Client: The target is the flagellar protein FlgN from Desulfobulbus sp.: MTDVRQTMEDSLALYRQLKCAMDMIERKLPLLDVAATVRATGELERLHERILGMDRKLLQEIRPENVHALEGQMEIRRSLLTEILEQNRTLLPKLKSRLAGYRNELLKIRSGITSMRGYQHKMNPRGGRINTVN

The starting minibinder is: MKNYSEAQKEIIRELAERVRKSMPGLSDEKVLEIAEYIYDLFGPFGSEEYADEAIELFKEIVEAE

The two are predicted to dock like this:
């Protein structure tokens, strides 16, 4: 009861931190430069790793005698996860798209790209076209 | 079923099928309750990662009852 409830609270705190970070990044997104976008993506990835670690701990602590004590916290958790899932569907693709755009601009600058928009595709065979995106 | 999105329902239905295979004597209602509980614990981040371990835990819980 005591240990598993604390682990659940710690897990919920991480999910709330993730939601807060996603909200802040979404509000700032039009103003982020390349460095800030990389940092924002990294912050979300680190929170995700911490959440998975905390949820593994939660799985290890749940037992037949304490599982029913979590009922109230499960309702709060479900609501928060739904919000995160919905926001994730819009925010993550926007971040990935911005990073892909920045990478392409840096490649153009480094290579001294000609005015022709048909880039040589970095000497890729047609089957390897995606490789240059990384 | 609780207020889940269609994407969440798809994950929960997959979990329920795995729960039923592991515990074939349970009612449809109980199978769904377990699947929803597992999903509520791990959501989109951990459901695929931890499903088998979670189902084994609930097998112990059901047997203890």
């Amino acid at each position: 009861m005591t240990d598993v409830r604390q682990t659940m609270e710690d897990s919920l705190a991480l999910y709330r931190q993730l939601k807060c970070a996603m909200d802040m990044i979404e509000r700032k997104l039009p103003l982020l430069d390349v460095a800030a976008t990389v940092r924002a993506t990294g912050e979300l990835e680190r929170l995700h790793e911490r959440i998975l670690g905390m949820d593994r701990k939660l799985l290890q602590e749940i037992r037949p005698e304490n599982v029913h004590a979590l009922e109230g916290q499960m309702e709060i958790r479900r609501s928060l996860l739904t919000e995160i899932l919905e926001q994730n569907r819009t925010l993550l693709p926007k971040l990935k798209s911005r990073l892909a755009g920045y990478r392409n601009e840096l490649l153009k600058i480094r290579s001294g790209i000609t005015s022709m928009r048909g880039y040589q595709h970095k000497m890729n065979p047609r089957g390897g076209r995606i490789n240059t995106v990384n | 079923m609780k207020n889940y999105s269609e994407a969440q329902k798809e994950i929960i239905r997959e979990l329920a099928e795995r729960v039923r295979k592991s515990m074939p004597g349970l009612s449809d209602e109980k199978v769904l309750e377990i699947a929803e509980y597992i999903y509520d614990l791990f959501g989109p981040f951990g459901s695929e990662e931890y499903a088998d371990e979670a189902i084994e835990l609930f097998k112990e819980i059901v047997e203890a009852e």

Where is the site?

Consultant: It is a mostly helical surface, taking in target Y15, L18 and much of H48 to R89, where hydrophobic side chains lie among charged ones. Structures and outcomes alike come from a computer prediction and its rating of the interface, with nothing measured in a lab.

Client: What do Y4→F, in the binder's opening loop, and E48→L, in helix 3, do together?

Consultant: Computed binding goes up sharply, and this design becomes the parent sequence. The start has no reliable placement; now F4 rests against target R78, while L48 finds no lasting partner. Neither substitution can be credited alone.

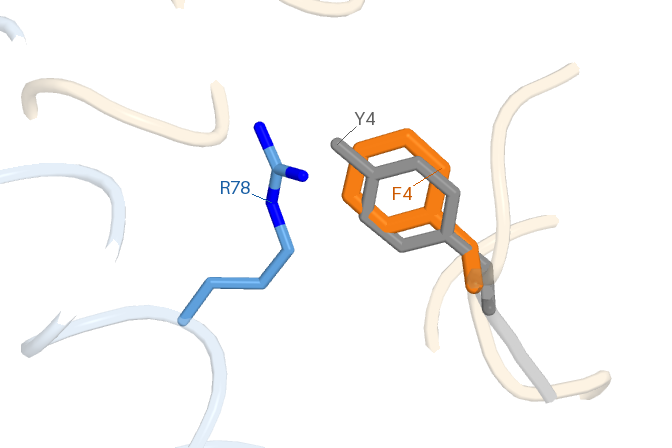
Y4→F beside target R78, with the old side chain gray, the new one orange and target residues blue. Only one of the repeated predictions is pictured each time, with dashes for its possible hydrogen bonds; the text counts only contacts that most of the models share.

Client: And Y50→F, in helix 3?

Consultant: Predicted binding is far weaker. Y50 lies against target L52, D55, R56 and L59 and hydrogen-bonds to the L52 backbone. With phenylalanine the binder has no dependable pose, suggesting that the hydroxyl anchors the ring.

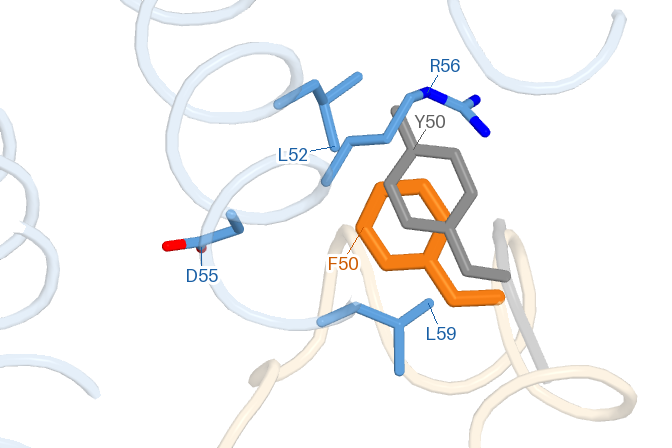
Y50→F with target L52, D55, R56 and L59.

Client: What about L41→E, in helix 2?

Consultant: It is computed to be highly unfavorable. L41 nestles against target I62, V67 and M74, and its backbone hydrogen-bonds to R77. Glutamate leaves the placement uncertain, probably because burying a charge there is costly.

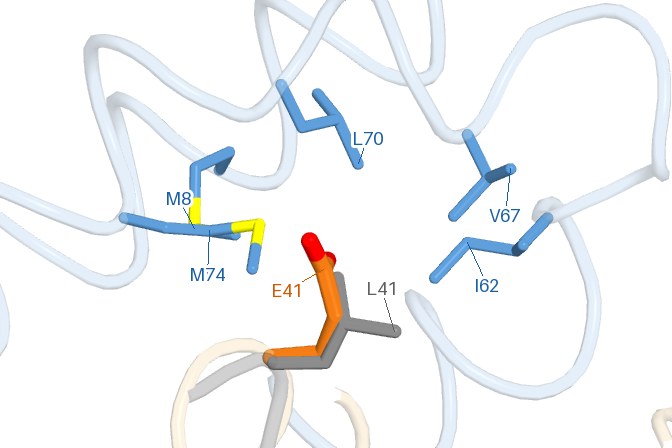
L41→E laid onto the parent's pose, among target I62, V67 and M74.

Client: How does Y37→F fare, also in helix 2?

Consultant: It is far inferior by the score. Y37 touches target V67 and M74 and hydrogen-bonds to H68 and E71, whereas the variant cannot be placed reliably. A wholly nonpolar ring may suit this partly polar edge poorly.

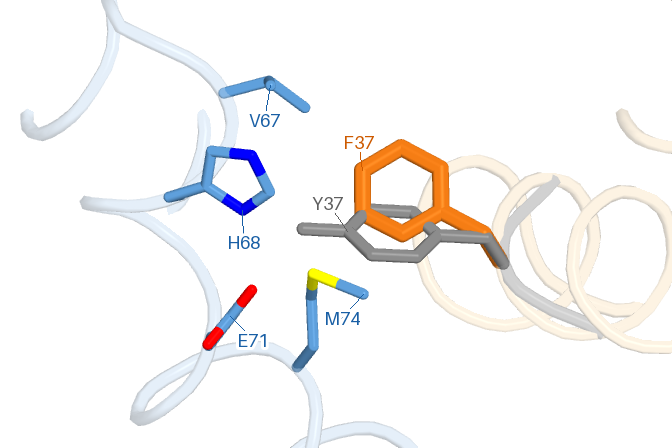
Y37→F laid onto the parent's pose, near target V67, H68, E71 and M74.

Client: And A54→I, in helix 3?

Consultant: Computed binding goes down steeply. Alanine only grazes target L59 while isoleucine packs against it, so the contacts do not explain the loss.

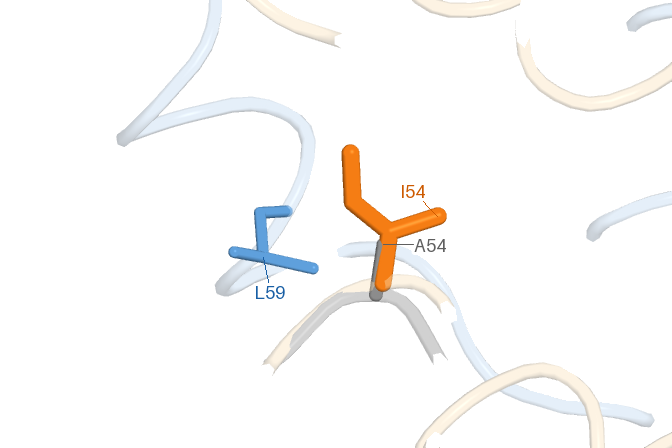
A54→I beside target L59.

Client: What does L41→Q do?

Consultant: Predicted binding is much weaker, and no clear pose emerges. Glutamine is neutral, so charge cannot be the whole problem here. Leucine's partners, target I62, V67 and M74, seem to need a nonpolar neighbor.

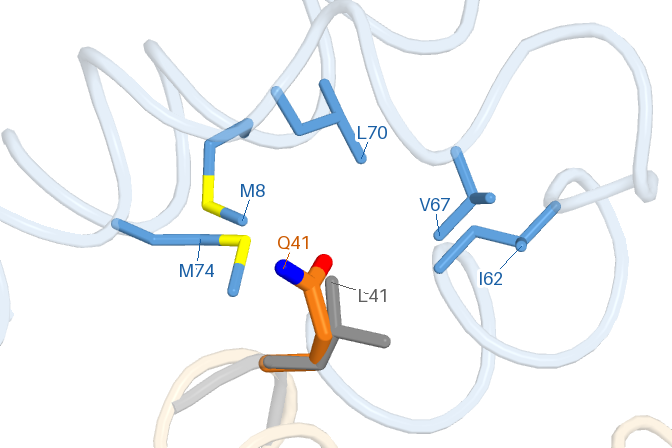
L41→Q laid onto the parent's pose, among target I62, V67 and M74.

Client: And L41→I?

Consultant: This design is far inferior by the score. Isoleucine keeps target I62, M74 and the backbone bond to R77 but loses V67, while binder F42 trades target I62 for D55. Branching nearer the backbone apparently spoils the fit, so shape matters too.

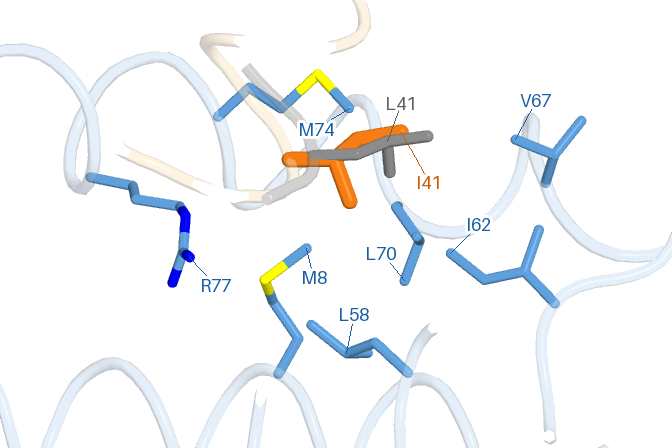
L41→I with target I62, V67, M74 and R77.

Client: How about A54→G with E65→D, at the binder's tail?

Consultant: The pair is computed to be very unfavorable. In the parent sequence, A54 brushes target L59 and E65 hydrogen-bonds to target H68; the variant has no trustworthy placement. Glycine may loosen helix 3, or the shorter aspartate may fall out of reach.

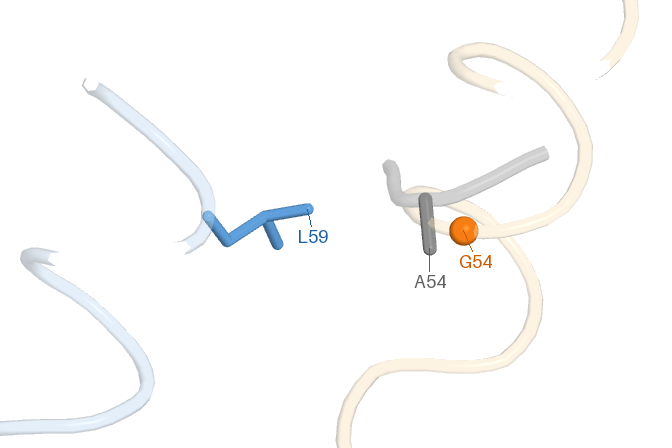
A54→G beside target L59.

Client: What happens with D40→Y, in helix 2?

Consultant: Computed binding drops a long way. D40 contacts target M74 and forms a salt bridge with R78, while the tyrosine design has no settled pose. Lost charge or added bulk could be responsible.

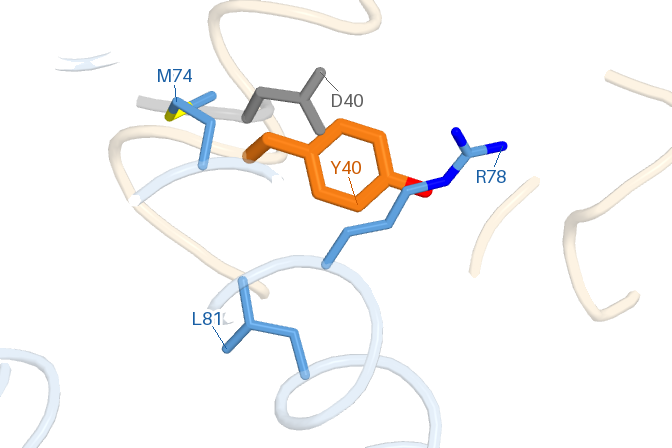
D40→Y near target M74, R78 and L81.

Client: And Y37→K?

Consultant: Predicted binding is stronger, and K37 enters the parent sequence. Lysine gives up tyrosine's contacts with target V67, H68 and E71 and only skims M74, so those hydrogen bonds are dispensable. The contacts do not explain the gain, though a flexible positive side chain may suit the surroundings of target E71.

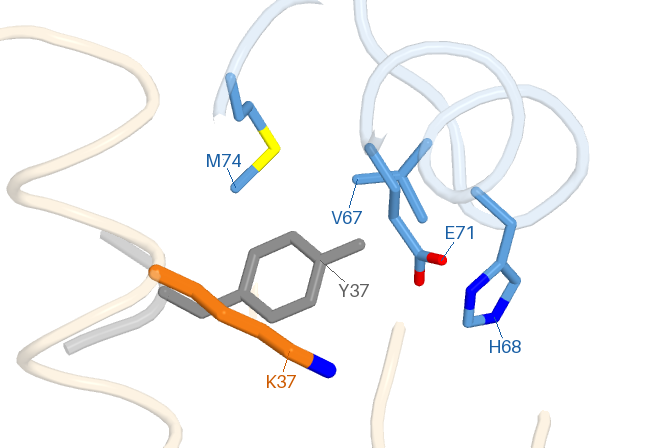
Y37→K with target V67, H68, E71 and M74.

Client: What about Q8→E, in helix 1?

Consultant: It is superior by the score and is carried forward. Glutamate keeps glutamine's hydrogen bond to target T82 and its packing against T82 and L85. It adds a bond to the T82 backbone, which plausibly steadies helix 1.

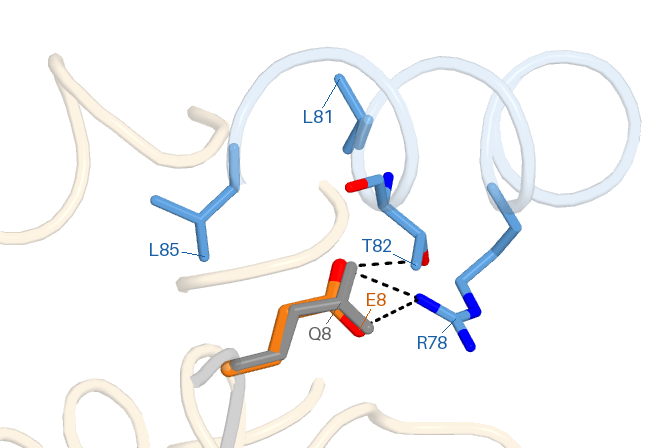
Q8→E with target R78, L81, T82 and L85.

Client: How do N3→D, in the opening loop, and I11→W, in helix 1, fare?

Consultant: Computed binding falls sharply. Position 3 loses its faint touch on target R78, and W11 still meets target L85, but the binder shifts. Despite new contacts elsewhere, E8 loses target L85 and the T82 backbone bond, and D40 leaves target M74. Tryptophan's bulk may be the cause, though its effect is not isolated.

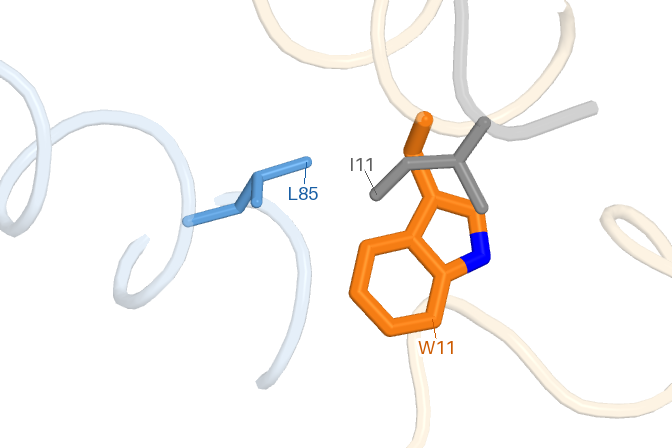
I11→W beside target L85.

Client: And A7→Y, in helix 1?

Consultant: Predicted binding is about the same, so A7 stays. Tyrosine keeps alanine's contacts with target L85 and R89 and adds E86. There seems to be room for a ring, but no reward.

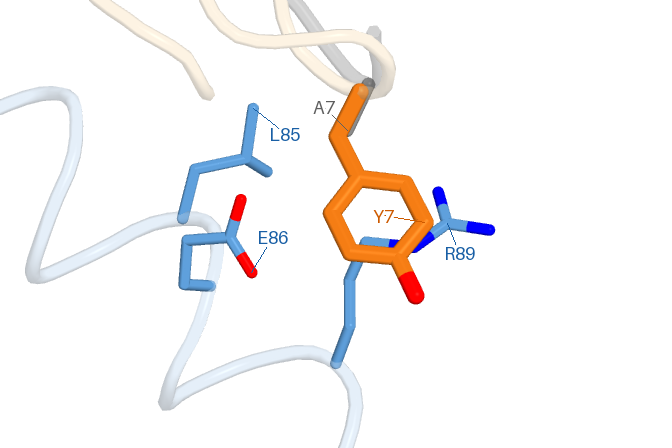
A7→Y with target L85, E86 and R89.

Client: What about E49→Y with E60→D, both in helix 3?

Consultant: The design is level by the score and is not adopted. Either residue at 49 leans on target L52, and either acid at 60 just grazes target P64, suggesting tolerant positions.

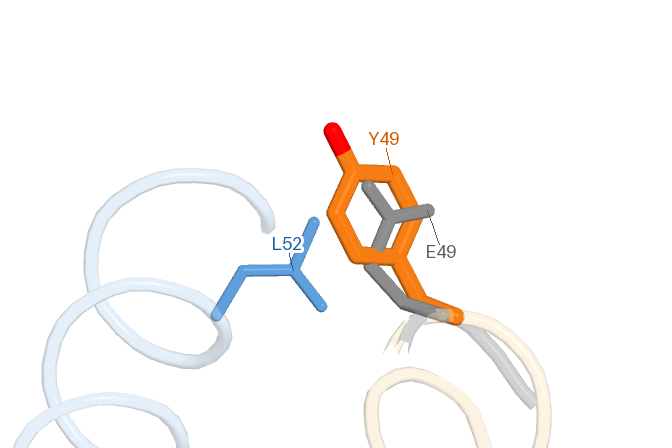
E49→Y beside target L52.

Client: What comes of F4→Y with E8→G?

Consultant: Computed binding goes down. Y4 stays against target R78 and adds a hydrogen bond to it, but G8 loses target T82 and scarcely reaches L85. Nearby contacts rearrange, with binder I11 also leaving L85. Losing glutamate's bonds is a plausible cause, but Y4 may contribute.

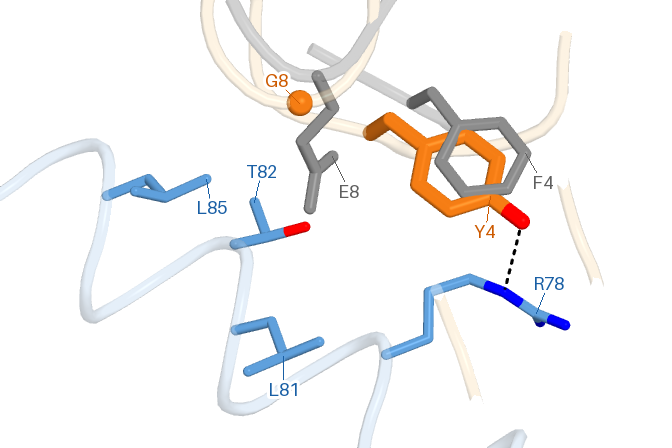
E8→G and F4→Y with target R78, L81, T82 and L85.

Client: And A54→I on the present parent sequence?

Consultant: Predicted binding hardly changes, so alanine remains. Isoleucine again turns a light touch on target L59 into packing, and the binder's G46 backbone gains a hydrogen bond to target D55. The same substitution is very costly without K37 and E8, so its effect appears to depend on the background.

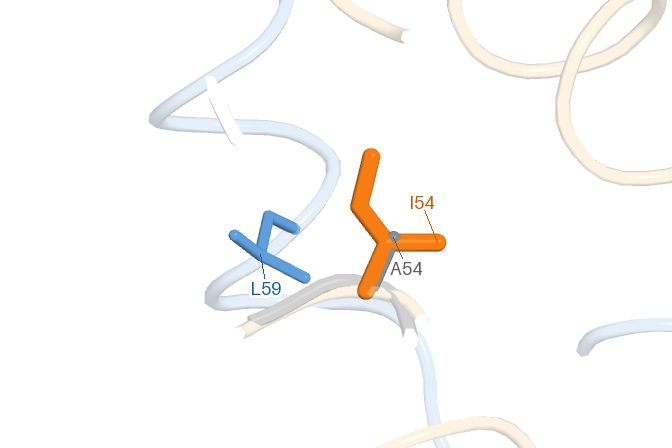
A54→I next to target L59.

Client: What about Y39→L, in helix 2, with A54→N?

Consultant: Together they are computed to be strongly unfavorable. Y39 brushes target L81 and L85, L39 brushes only L81, and position 54 still grazes target L59. Binder S5 and G46 gain contacts, while E8 loses its bond to the target T82 backbone. That loss may matter, but such small changes do not clearly explain so large a drop.

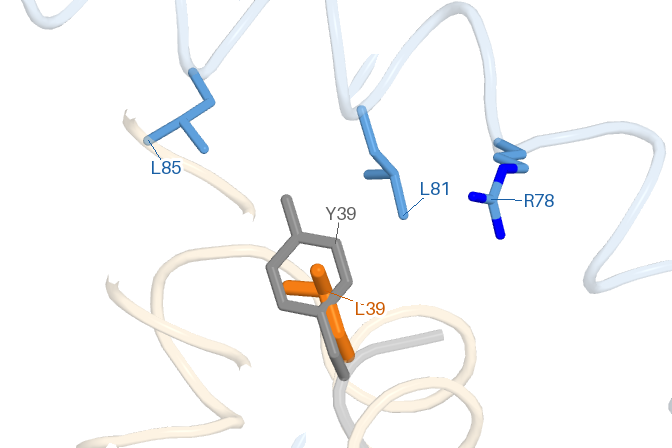
Y39→L near target R78, L81 and L85.

Client: Which design comes out best overall?

Consultant: The one carrying Y4→F, Q8→E, Y37→K and E48→L, with predicted binding far stronger than the start's: MKNFSEAEKEIIRELAERVRKSMPGLSDEKVLEIAEKIYDLFGPFGSLEYADEAIELFKEIVEAE

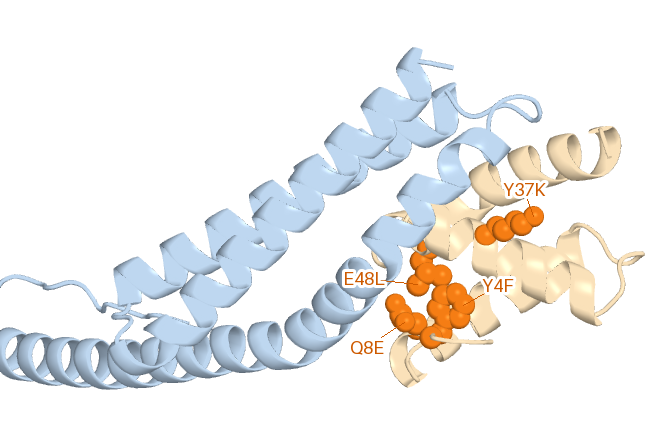
The final complex, with the target pale blue, the binder pale orange and side chains that differ from the start as orange spheres.

Client: So what does this target want from a binder?

Consultant: The predictions favor a closely fitted hydrophobic center. Binder L41 meets target I62 and M74, while binder F42 and L57 cover target L59 and I62. Binder P44 and F45 fill the area around target Y15, though of these five only L41 is tested by substitution.

Around that center, they favor well-placed hydrogen bonds: tyrosine at 50 for the target L52 backbone, and glutamate at 8 for target T82. They also prefer lysine at 37 and aspartate at 40, although D40's salt bridge is absent from the final model. F4, against target R78, is supported only in company with L48.

They disfavor polar residues or isoleucine at 41, phenylalanine at 37 or 50, and tyrosine at 40. Paired substitutions also argue tentatively for keeping I11 and Y39, and alanine is the safest choice at 54. Positions 7, 49 and 60 tolerate the substitutions tried, but extra contact alone does not ensure stronger predicted binding.